# Substitutions in a nanobody designed against an HPr family protein

The target was an HPr family phosphocarrier protein from Oceanobacillus.

Target sequence: MDKIGSYKIKLNDNMHMKEVLKLHQIASNCSSNIYLYREQMIADTKNLPKLLSFFLTTSADQTFSMIIDGENAEKDHKEITSFLERDTINVLYEADYHINEDESIVI

Starting nanobody, numbered sequentially along the chain: EVQLVESGGGLVQPGGSLRLSCAASRFPVGFVPTYWVRQAPGKGLEWVSEISEDGGTKKYPDSVKGRFTISRDNAKNTLYLQMNSLRPEDTAVYYCAAKGALFHGGKLEGPFDYRGQGTLVTVSS

A model of the two together, with the target as the first chain:
Amino acid sequence: MDKIGSYKIKLNDNMHMKEVLKLHQIASNCSSNIYLYREQMIADTKNLPKLLSFFLTTSADQTFSMIIDGENAEKDHKEITSFLERDTINVLYEADYHINEDESIVI
Amino acid sequence: EVQLVESGGGLVQPGGSLRLSCAASRFPVGFVPTYWVRQAPGKGLEWVSEISEDGGTKKYPDSVKGRFTISRDNAKNTLYLQMNSLRPEDTAVYYCAAKGALFHGGKLEGPFDYRGQGTLVTVSS
């Protein structure tokens, strides 16, 4: 019933401060919860200190996932996908998961 | 429920072949790195194969390189290990494994390590 989007991302270059702030702004205006995760770190994109720490510790040759949880308004989706078209970002693949509210899934 | 279930183990003579399967539930094998490990009697875990999330990279240690092949079928959500030219040293319980974040109840946690129950491979004359 609920849709969860997932993007596997590799950075072509380090994220600049203005790009991180733009992502934070998008996430803060979305009804969706947006998480980043790699290996040992999960960052809620609405939490600016954690988002900054995430990107400061992520090198250009590492991959991470962006997880979009919640009701996806069409405008939120377009802002997120438009942000992902930046030259610094390489989306390796994407997946959608459809789960009932009491289910678990590994991403 | 989140599960990895291995099958295909058994008794085989040296030089023989087996294909192991790992059926995954609520674990999309095409979107996380997945791998096989084994545990020989009285030994620790040994990594024996890995396939990247996009399937583009497959890795093996020297002990099995050229004899074992990892593959997957994303439509069946199943991981495979083809084992050829088996030796007595390959006797072990084989586990499929993955590392991923758990999504449950609107919350993303982890990442955690996931491993199936294992399937026994015995290579003996």
């Amino acid at each position: 019933m609920d849709k969860i989007g997932s993007y596997k991302i590799k950075l072509n270059d380090n994220m600049h401060m203005k790009e991180v702030l733009k992502l934070h702004q998008i996430a803060s205006n979305c009804s969706s919860n947006i998480y980043l995760y790699r290996e040992q770190m999960i960052a809620d994109t609405k939490n600016l200190p954690k988002l900054l720490s995430f990107f400061l510790t992520t090198s250009a040759d590492q991959t991470f996932s962006m997880i979009i949880d919640g009701e996806n308004a069409e405008k939120d989706h377009k802002e997120i996908t438009s942000f992902l078209e930046r030259d610094t970002i390489n989306v390796l693949y994407e997946a959608d998961y459809h789960i009932n509210e009491d289910e678990s899934i590994v991403i | 429920e989140v599960q990895l279930v291995e099958s295909g183990g058994g008794l085989v003579q040296p030089g023989g072949s087996l294909r192991l399967s790992c059926a995954a539930s609520r674990f999309p094998v095409g979107f996380v790195p997945t791998y096989w490990v084994r545990q020989a009697p009285g030994k620790g875990l040994e990594w024996v194969s890995e396939i990247s999330e996009d399937g583009g990279t497959k890795k093996y240690p020297d002990s099995v390189k050229g004899r074992f092949t990892i593959s997957r079928d994303n439509a069946k959500n199943t991981l495979y290990l083809q084992m050829n030219s088996l030796r007595p040293e390959d006797t072990a319980v084989y586990y499929c494994a993955a590392k991923g974040a758990l999504f449950h109840g609107g919350k993303l946690e982890g990442p955690f390590d996931y491993r199936g129950q294992g399937t026994l491979v015995t290579v003996s004359s």

All structures and outcomes described here were computed predictions, not measurements.

## Trial 1: F31M

Binder Phe31, in CDR1, rested against target Tyr93 and Ala95. Replacing it with methionine left predicted binding about the same, and the starting design remained the parent. Met31 contacted target Tyr7, Lys8 and Tyr93 and formed a backbone hydrogen bond to Lys8. These gains may have balanced the loss of the aromatic ring.

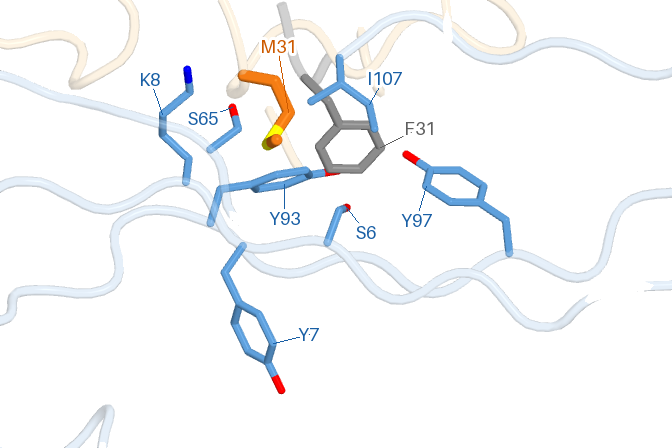
F31M, with the old side chain gray, the new one orange and target residues, including Tyr7, Lys8 and Tyr93, blue. Here and below, any dashes link polar atoms that lie close in one sampled model; only those that persist from model to model count as bonds in the text.

## Trial 2: F103N

Binder Phe103, in CDR3, contacted target Ile4, Asp69, Ile99 and Ile105, and its backbone hydrogen-bonded to that of Ile105. The asparagine variant was a poorer predicted binder and could not be placed reliably on the target. A small polar amide probably suited this isoleucine-rich surface less well than a phenyl ring.

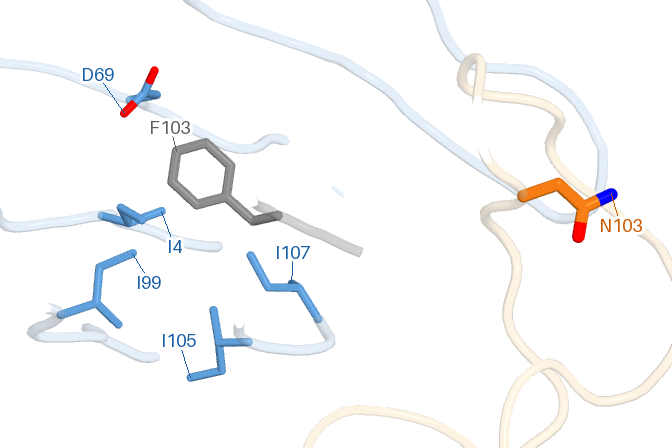
Overlay of F103N with target Ile4, Asp69, Ile99 and Ile105.

## Trial 3: G55E

Binder Gly55, in CDR2, had no consistent contact with the target. Glutamate here was predicted to improve binding, and the variant became the parent. Glu55 made no consistent contact either, but the binder shifted: its Phe31 gained a backbone hydrogen bond to target Lys8, its Asp54 met target Leu92, and its framework Asn74 met target Tyr93. Although some other contacts were lost, the benefit may have come from this repositioning.

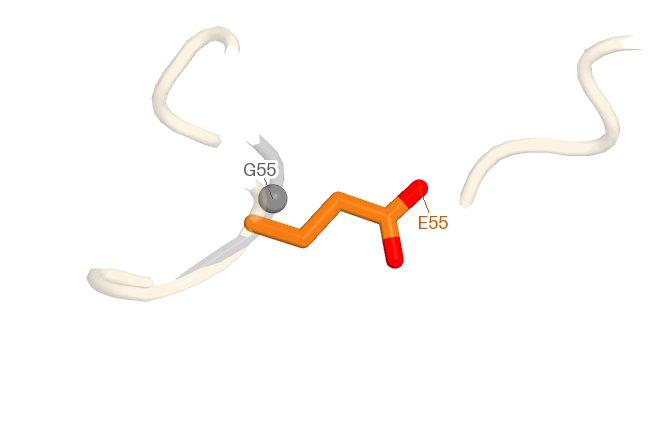
Overlay of G55E, with no target residue close enough to draw.

## Trial 4: G100A+G106F

In CDR3, binder Gly100 grazed target Val106 and Ile107, while binder Gly106 grazed target Tyr35, Ile42 and Asp69. With alanine and phenylalanine in their places, the modelled interaction became much weaker and gave no dependable structure. The loop may have needed glycine's small size or flexibility at either site.

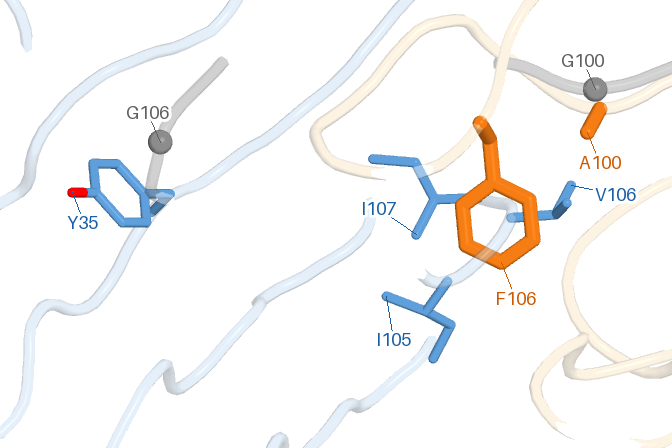
Overlay of G100A+G106F with target Tyr35, Ile105, Val106 and Ile107.

## Trial 5: E53P

Binder Glu53, in CDR2, lay against target Lys8. Proline was predicted to impair binding, and the binder's placement became uncertain. Removing a negative charge beside the lysine, or constraining the loop backbone, could account for this.

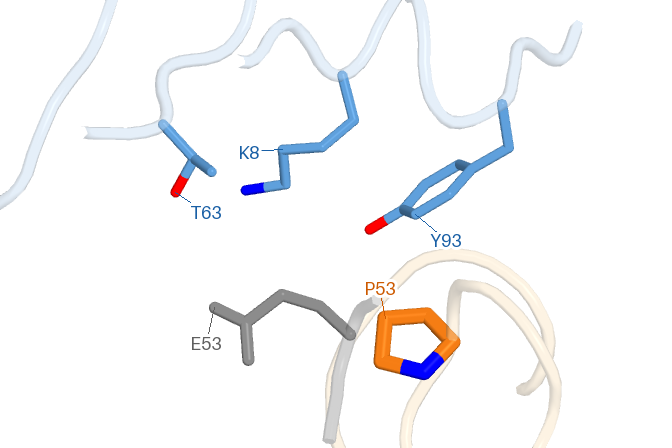
E53P near target Lys8, Thr63 and Tyr93.

## Trial 6: D54Y+G106E

Binder Asp54 formed a salt bridge with target Lys10 and touched Leu92, while binder Gly106 skirted target Tyr35, Ile42 and Asp69. Substituting tyrosine and glutamate made predicted binding much weaker, with no reliable complex to inspect. The loss of the salt bridge, crowding by tyrosine and repulsion from target Asp69 were all possible causes.

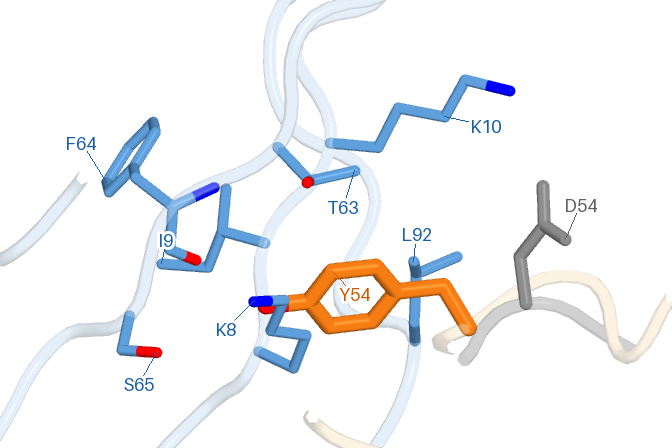
Overlay of D54Y with target Lys8, Lys10, Thr63 and Leu92.

## Trial 7: G106R+P111N

Arginine replaced binder Gly106, near target Tyr35, Ile42 and Asp69, and asparagine replaced binder Pro111, which brushed target Gln40. The result was a much poorer predicted binder with no well-defined orientation. Aromatic, acidic and basic replacements of Gly106 had now all accompanied large losses, suggesting a need for glycine, although none was tested alone.

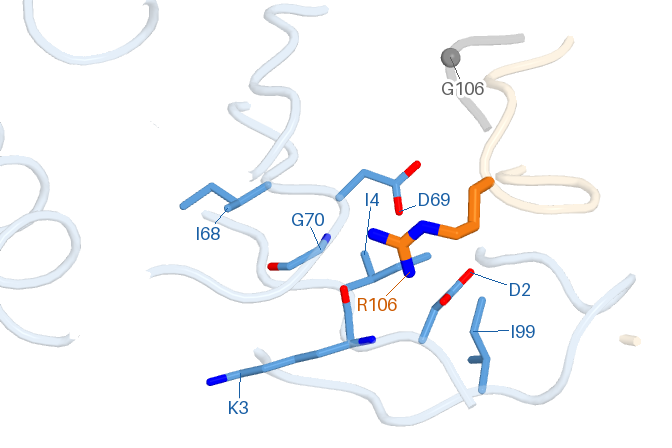
Overlay of G106R with target Asp2, Ile4 and Asp69.

## Trial 8: F31L+L108W

Binder Phe31 contacted target Ser6, Tyr7, Lys8, Ser65, Tyr93 and Ile107, and binder Leu108, in CDR3, contacted target Tyr37 and Ile107. Leucine and tryptophan left the modelled interaction essentially unchanged and were not kept. Leu31 preserved the backbone hydrogen bond to target Lys8 but covered less surface, whereas Trp108 added target Tyr35 and Ile42. The substitutions may each have been neutral, or may have cancelled.

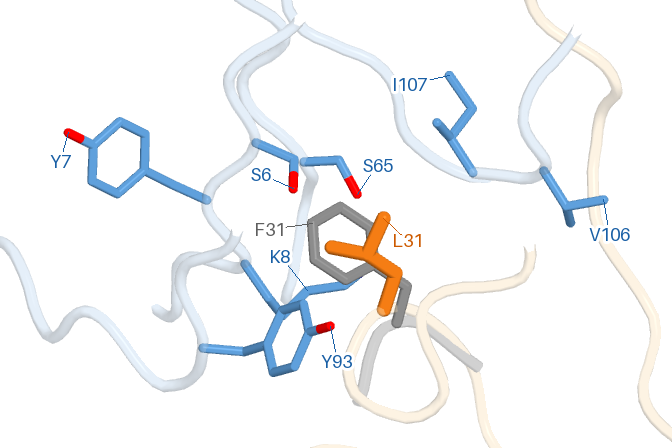
F31L near target Ser6, Lys8, Tyr93 and Ile107.

## Trial 9: F103V

In this parent, binder Phe103 nestled among target Tyr35, Ile42, Ile67, Ile105 and Ile107. Valine was predicted to impair binding greatly, and its contacts could not be assigned. Together with F103N, this suggested that the site needed a large side chain as well as a hydrophobic one.

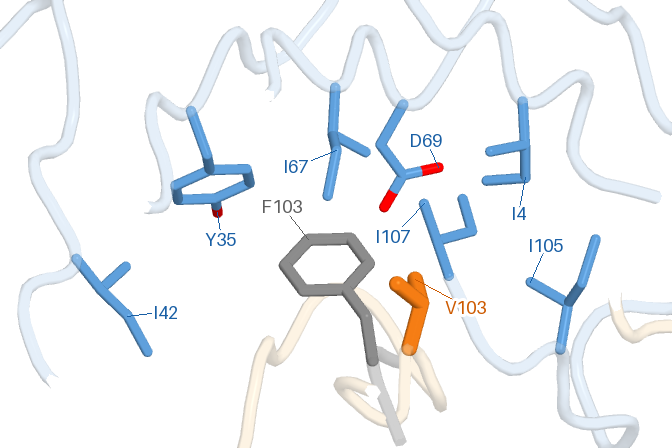
F103V near target Tyr35, Ile42, Ile67, Ile105 and Ile107.

## Trial 10: H104S

Binder His104, in CDR3, touched target Glu103 and Ser104 and hydrogen-bonded to the Glu103 backbone. With serine, predicted binding was weaker and the binding geometry uncertain. The shorter side chain probably could not span this target loop as histidine had.

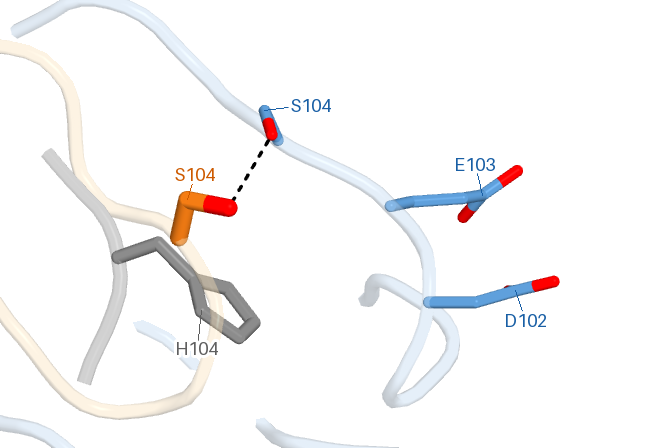
H104S near target Asp102, Glu103 and Ser104.

## Trial 11: F27M+G105R

Binder Phe27, in CDR1, leaned on target Val106, and binder Gly105, in CDR3, made only glancing contact with target Tyr35 and Asp69. With methionine and arginine, the modelled interaction became stronger, and both were carried forward. Met27 kept the Val106 contact, while Arg105 formed salt bridges with target Asp2 and Glu101. Charge pairing was a plausible explanation, but neither substitution was isolated.

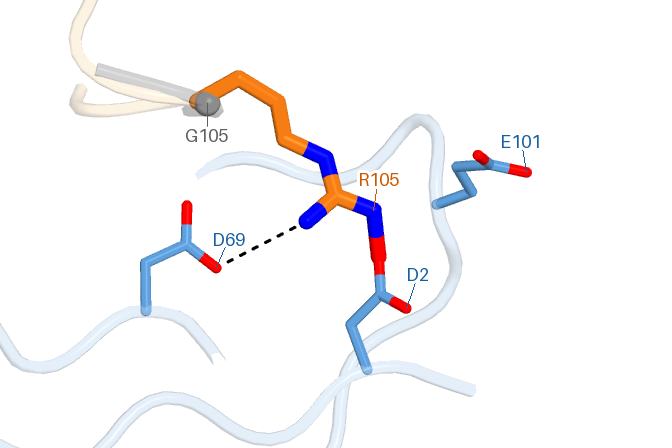
G105R near target Asp2, Asp69 and Glu101.

## Trial 12: F31M+D54G

Binder Phe31 contacted target Ser6, Tyr7, Tyr93 and Ile107, with a backbone hydrogen bond to Lys8, and binder Asp54 now touched only target Leu92. The variant with methionine and glycine was a better predicted binder and became the parent. Met31 retained those contacts and also packed against Lys8, while Gly54 only brushed target Lys8, Leu92 and Tyr93. F31M alone had been neutral, hinting at a benefit from removing the aspartate, but that test had used a different parent.

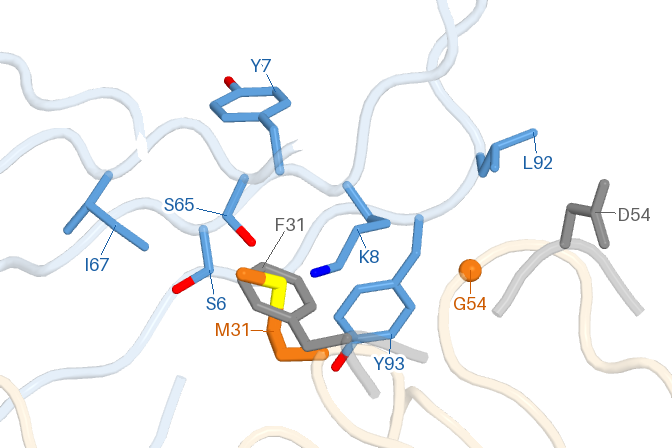
F31M+D54G near target Ser6, Tyr7, Lys8, Leu92 and Tyr93.

## Trial 13: P28N

Binder Pro28, in CDR1, sat against target Tyr93 and Ile105. Asparagine was predicted to improve binding and was kept. Asn28 contacted target Ala95 and Tyr97 and hydrogen-bonded to the Asp96 backbone, while binder Asn74 gained a hydrogen bond to target Tyr93. The amide probably helped by supplying a hydrogen-bond donor, which proline lacks.

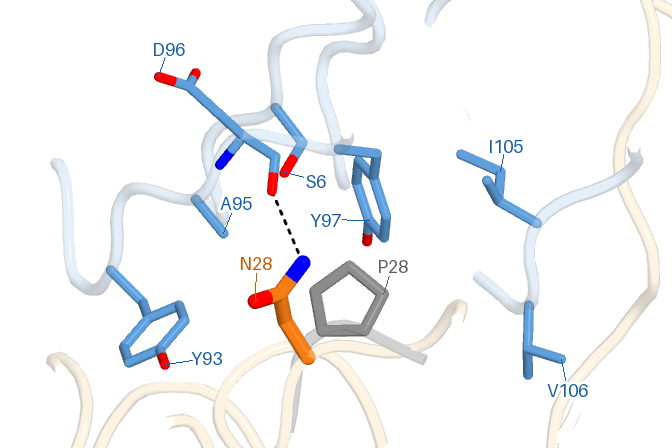
P28N near target Tyr93, Ala95, Asp96 and Tyr97.

## Trial 14: K99R+H104S

In CDR3, binder Lys99 had no persistent target contact, and binder His104 now touched target Asp102 and Ser104. Changing them to arginine and serine weakened predicted binding. Arg99 found no steady partner, and the new serine reached only target Ser104. The lost Asp102 contact may have contributed, as may the loss of hydrogen bonds from binder Gly30 and Asn74 to target Tyr93.

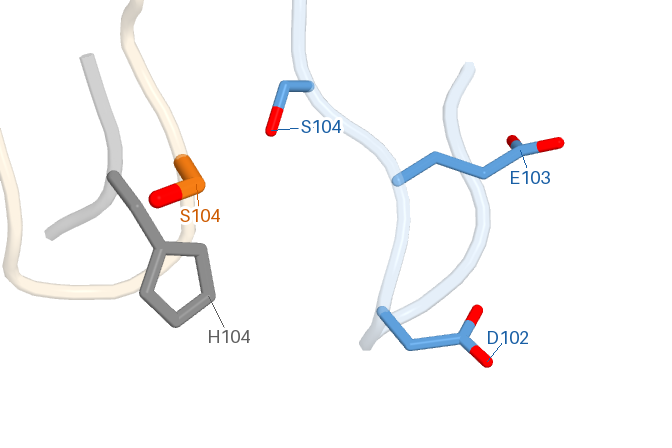
H104S beside target Asp102, Glu103 and Ser104.

## Trial 15: H104S

Serine alone then replaced binder His104, which lay against target Asp102 and Ser104. The modelled interaction became much weaker. The serine hydrogen-bonded to target Ser104, apparently too little to compensate for again losing the Asp102 contact and the Tyr93 hydrogen bonds. K99R may therefore have softened the previous loss, though the contacts did not show how.

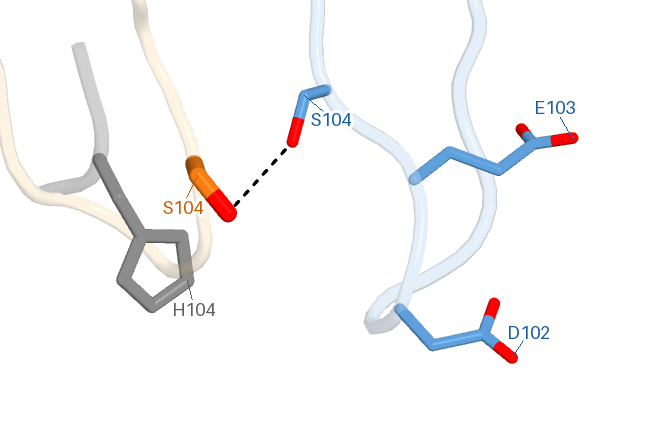
H104S with target Asp102, Glu103 and Ser104.

## Trial 16: E109Y

Binder Glu109, in CDR3, did not consistently touch the target. The tyrosine variant was a poorer predicted binder. Tyr109 also lacked a steady partner, so local contacts did not explain the result. Elsewhere, binder Phe103 lost target Tyr35, and the hydrogen bonds to target Tyr93 disappeared.

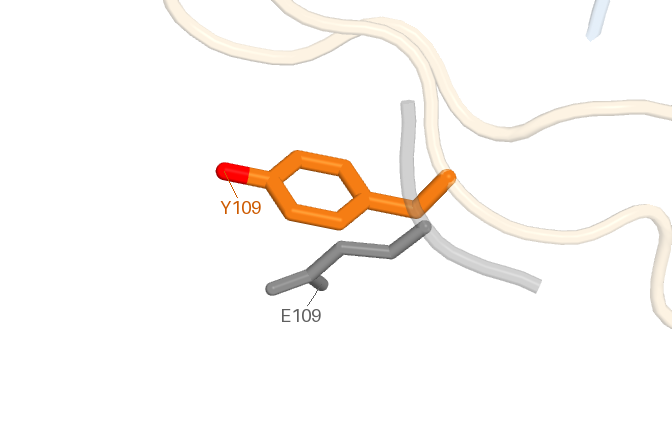
E109Y, with no target residue near enough to draw.

## Trial 17: A101L

Binder Ala101, in CDR3, shared a backbone-to-backbone hydrogen bond with target Ile107. Leucine was predicted to impair binding. It kept that bond and added contacts with target Tyr37 and Ile42, but binder Asn28 lost target Ala95, and the hydrogen bonds to target Tyr93 broke. The extra bulk may have disturbed the fit of CDR1.

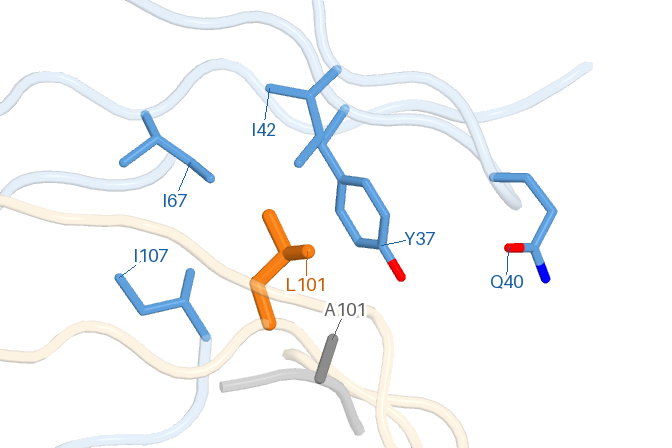
A101L near target Tyr37, Ile42 and Ile107.

## Trial 18: G110L

Binder Gly110, in CDR3, lightly touched target Gln40. With leucine, predicted binding was weaker. Leu110 reached target Gln40, Met41 and Ile42, but binder Phe103 lost Ile42, and the hydrogen bonds to target Tyr93 were again absent. The added packing seemed to displace more useful contacts.

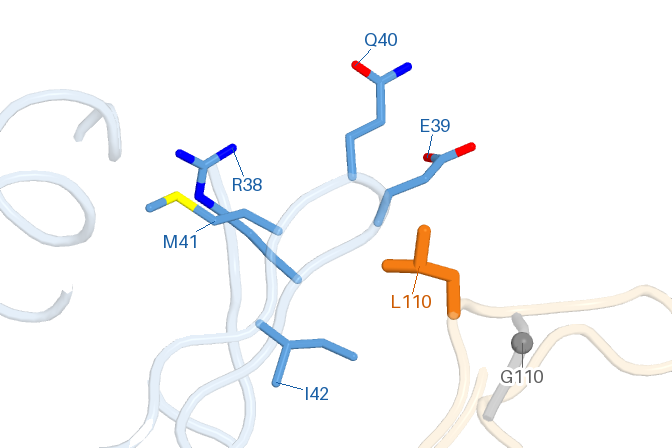
Overlay of G110L with target Gln40, Met41 and Ile42.

## Trial 19: G54T

Binder Gly54 only skimmed target Lys8, Leu92 and Tyr93. Threonine made the modelled interaction much weaker. Thr54 packed against all of them, but binder Glu55 lost target Leu92, binder Met31 lost target Tyr7, and binder Gly30 lost its hydrogen bond to target Tyr93. A branched side chain probably crowded this site or restricted the CDR2 backbone.

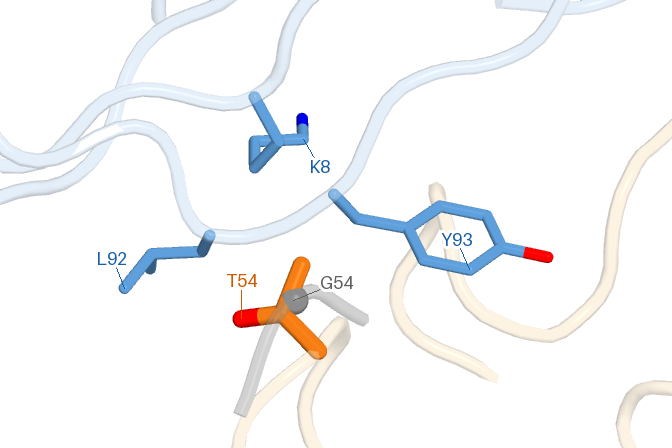
G54T near target Lys8, Leu92 and Tyr93.

## Final design: F27M+P28N+F31M+D54G+G55E+G105R

The best design came from trial 13. It was a much better predicted binder than the starting nanobody, and its interface was modelled with moderate confidence.

Final sequence: EVQLVESGGGLVQPGGSLRLSCAASRMNVGMVPTYWVRQAPGKGLEWVSEISEGEGTKKYPDSVKGRFTISRDNAKNTLYLQMNSLRPEDTAVYYCAAKGALFHRGKLEGPFDYRGQGTLVTVSS

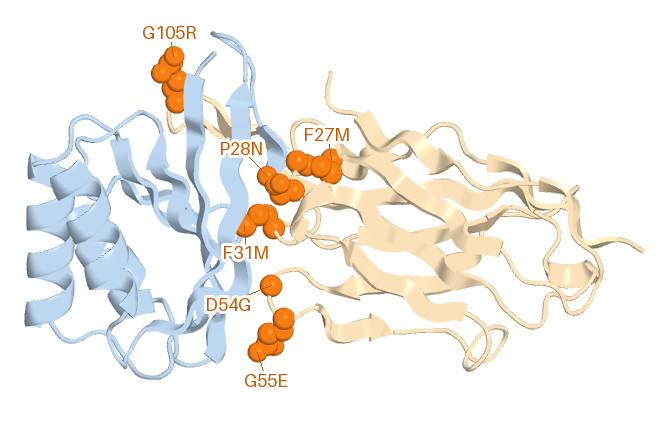
The final complex, with the target pale blue, the binder pale orange and side chains that differ from the start as orange spheres.

## What the predictions favored

In CDR3, the predictions favored the large hydrophobic ring of binder Phe103 against target Tyr35 and the nearby isoleucines, with backbone hydrogen bonds from binder Ala101 and Phe103 to target Ile107 and Ile105. They preferred histidine to serine at binder position 104. The positively charged binder Arg105, introduced together with Met27, paired with target Asp2.

In CDR1, they favored a hydrogen-bonding amide at position 28 and accepted phenylalanine, methionine or leucine at position 31. In CDR2, they favored glycine at position 54 and glutamate at position 55, which ultimately formed a salt bridge with target Lys10.

They disfavored smaller side chains at binder positions 103 and 104, proline at 53, tyrosine at 109 and, less certainly, replacement of Gly106. Added bulk at binder positions 54, 101 and 110 created local contacts yet weakened predicted binding, each time with a loss of hydrogen bonding to target Tyr93.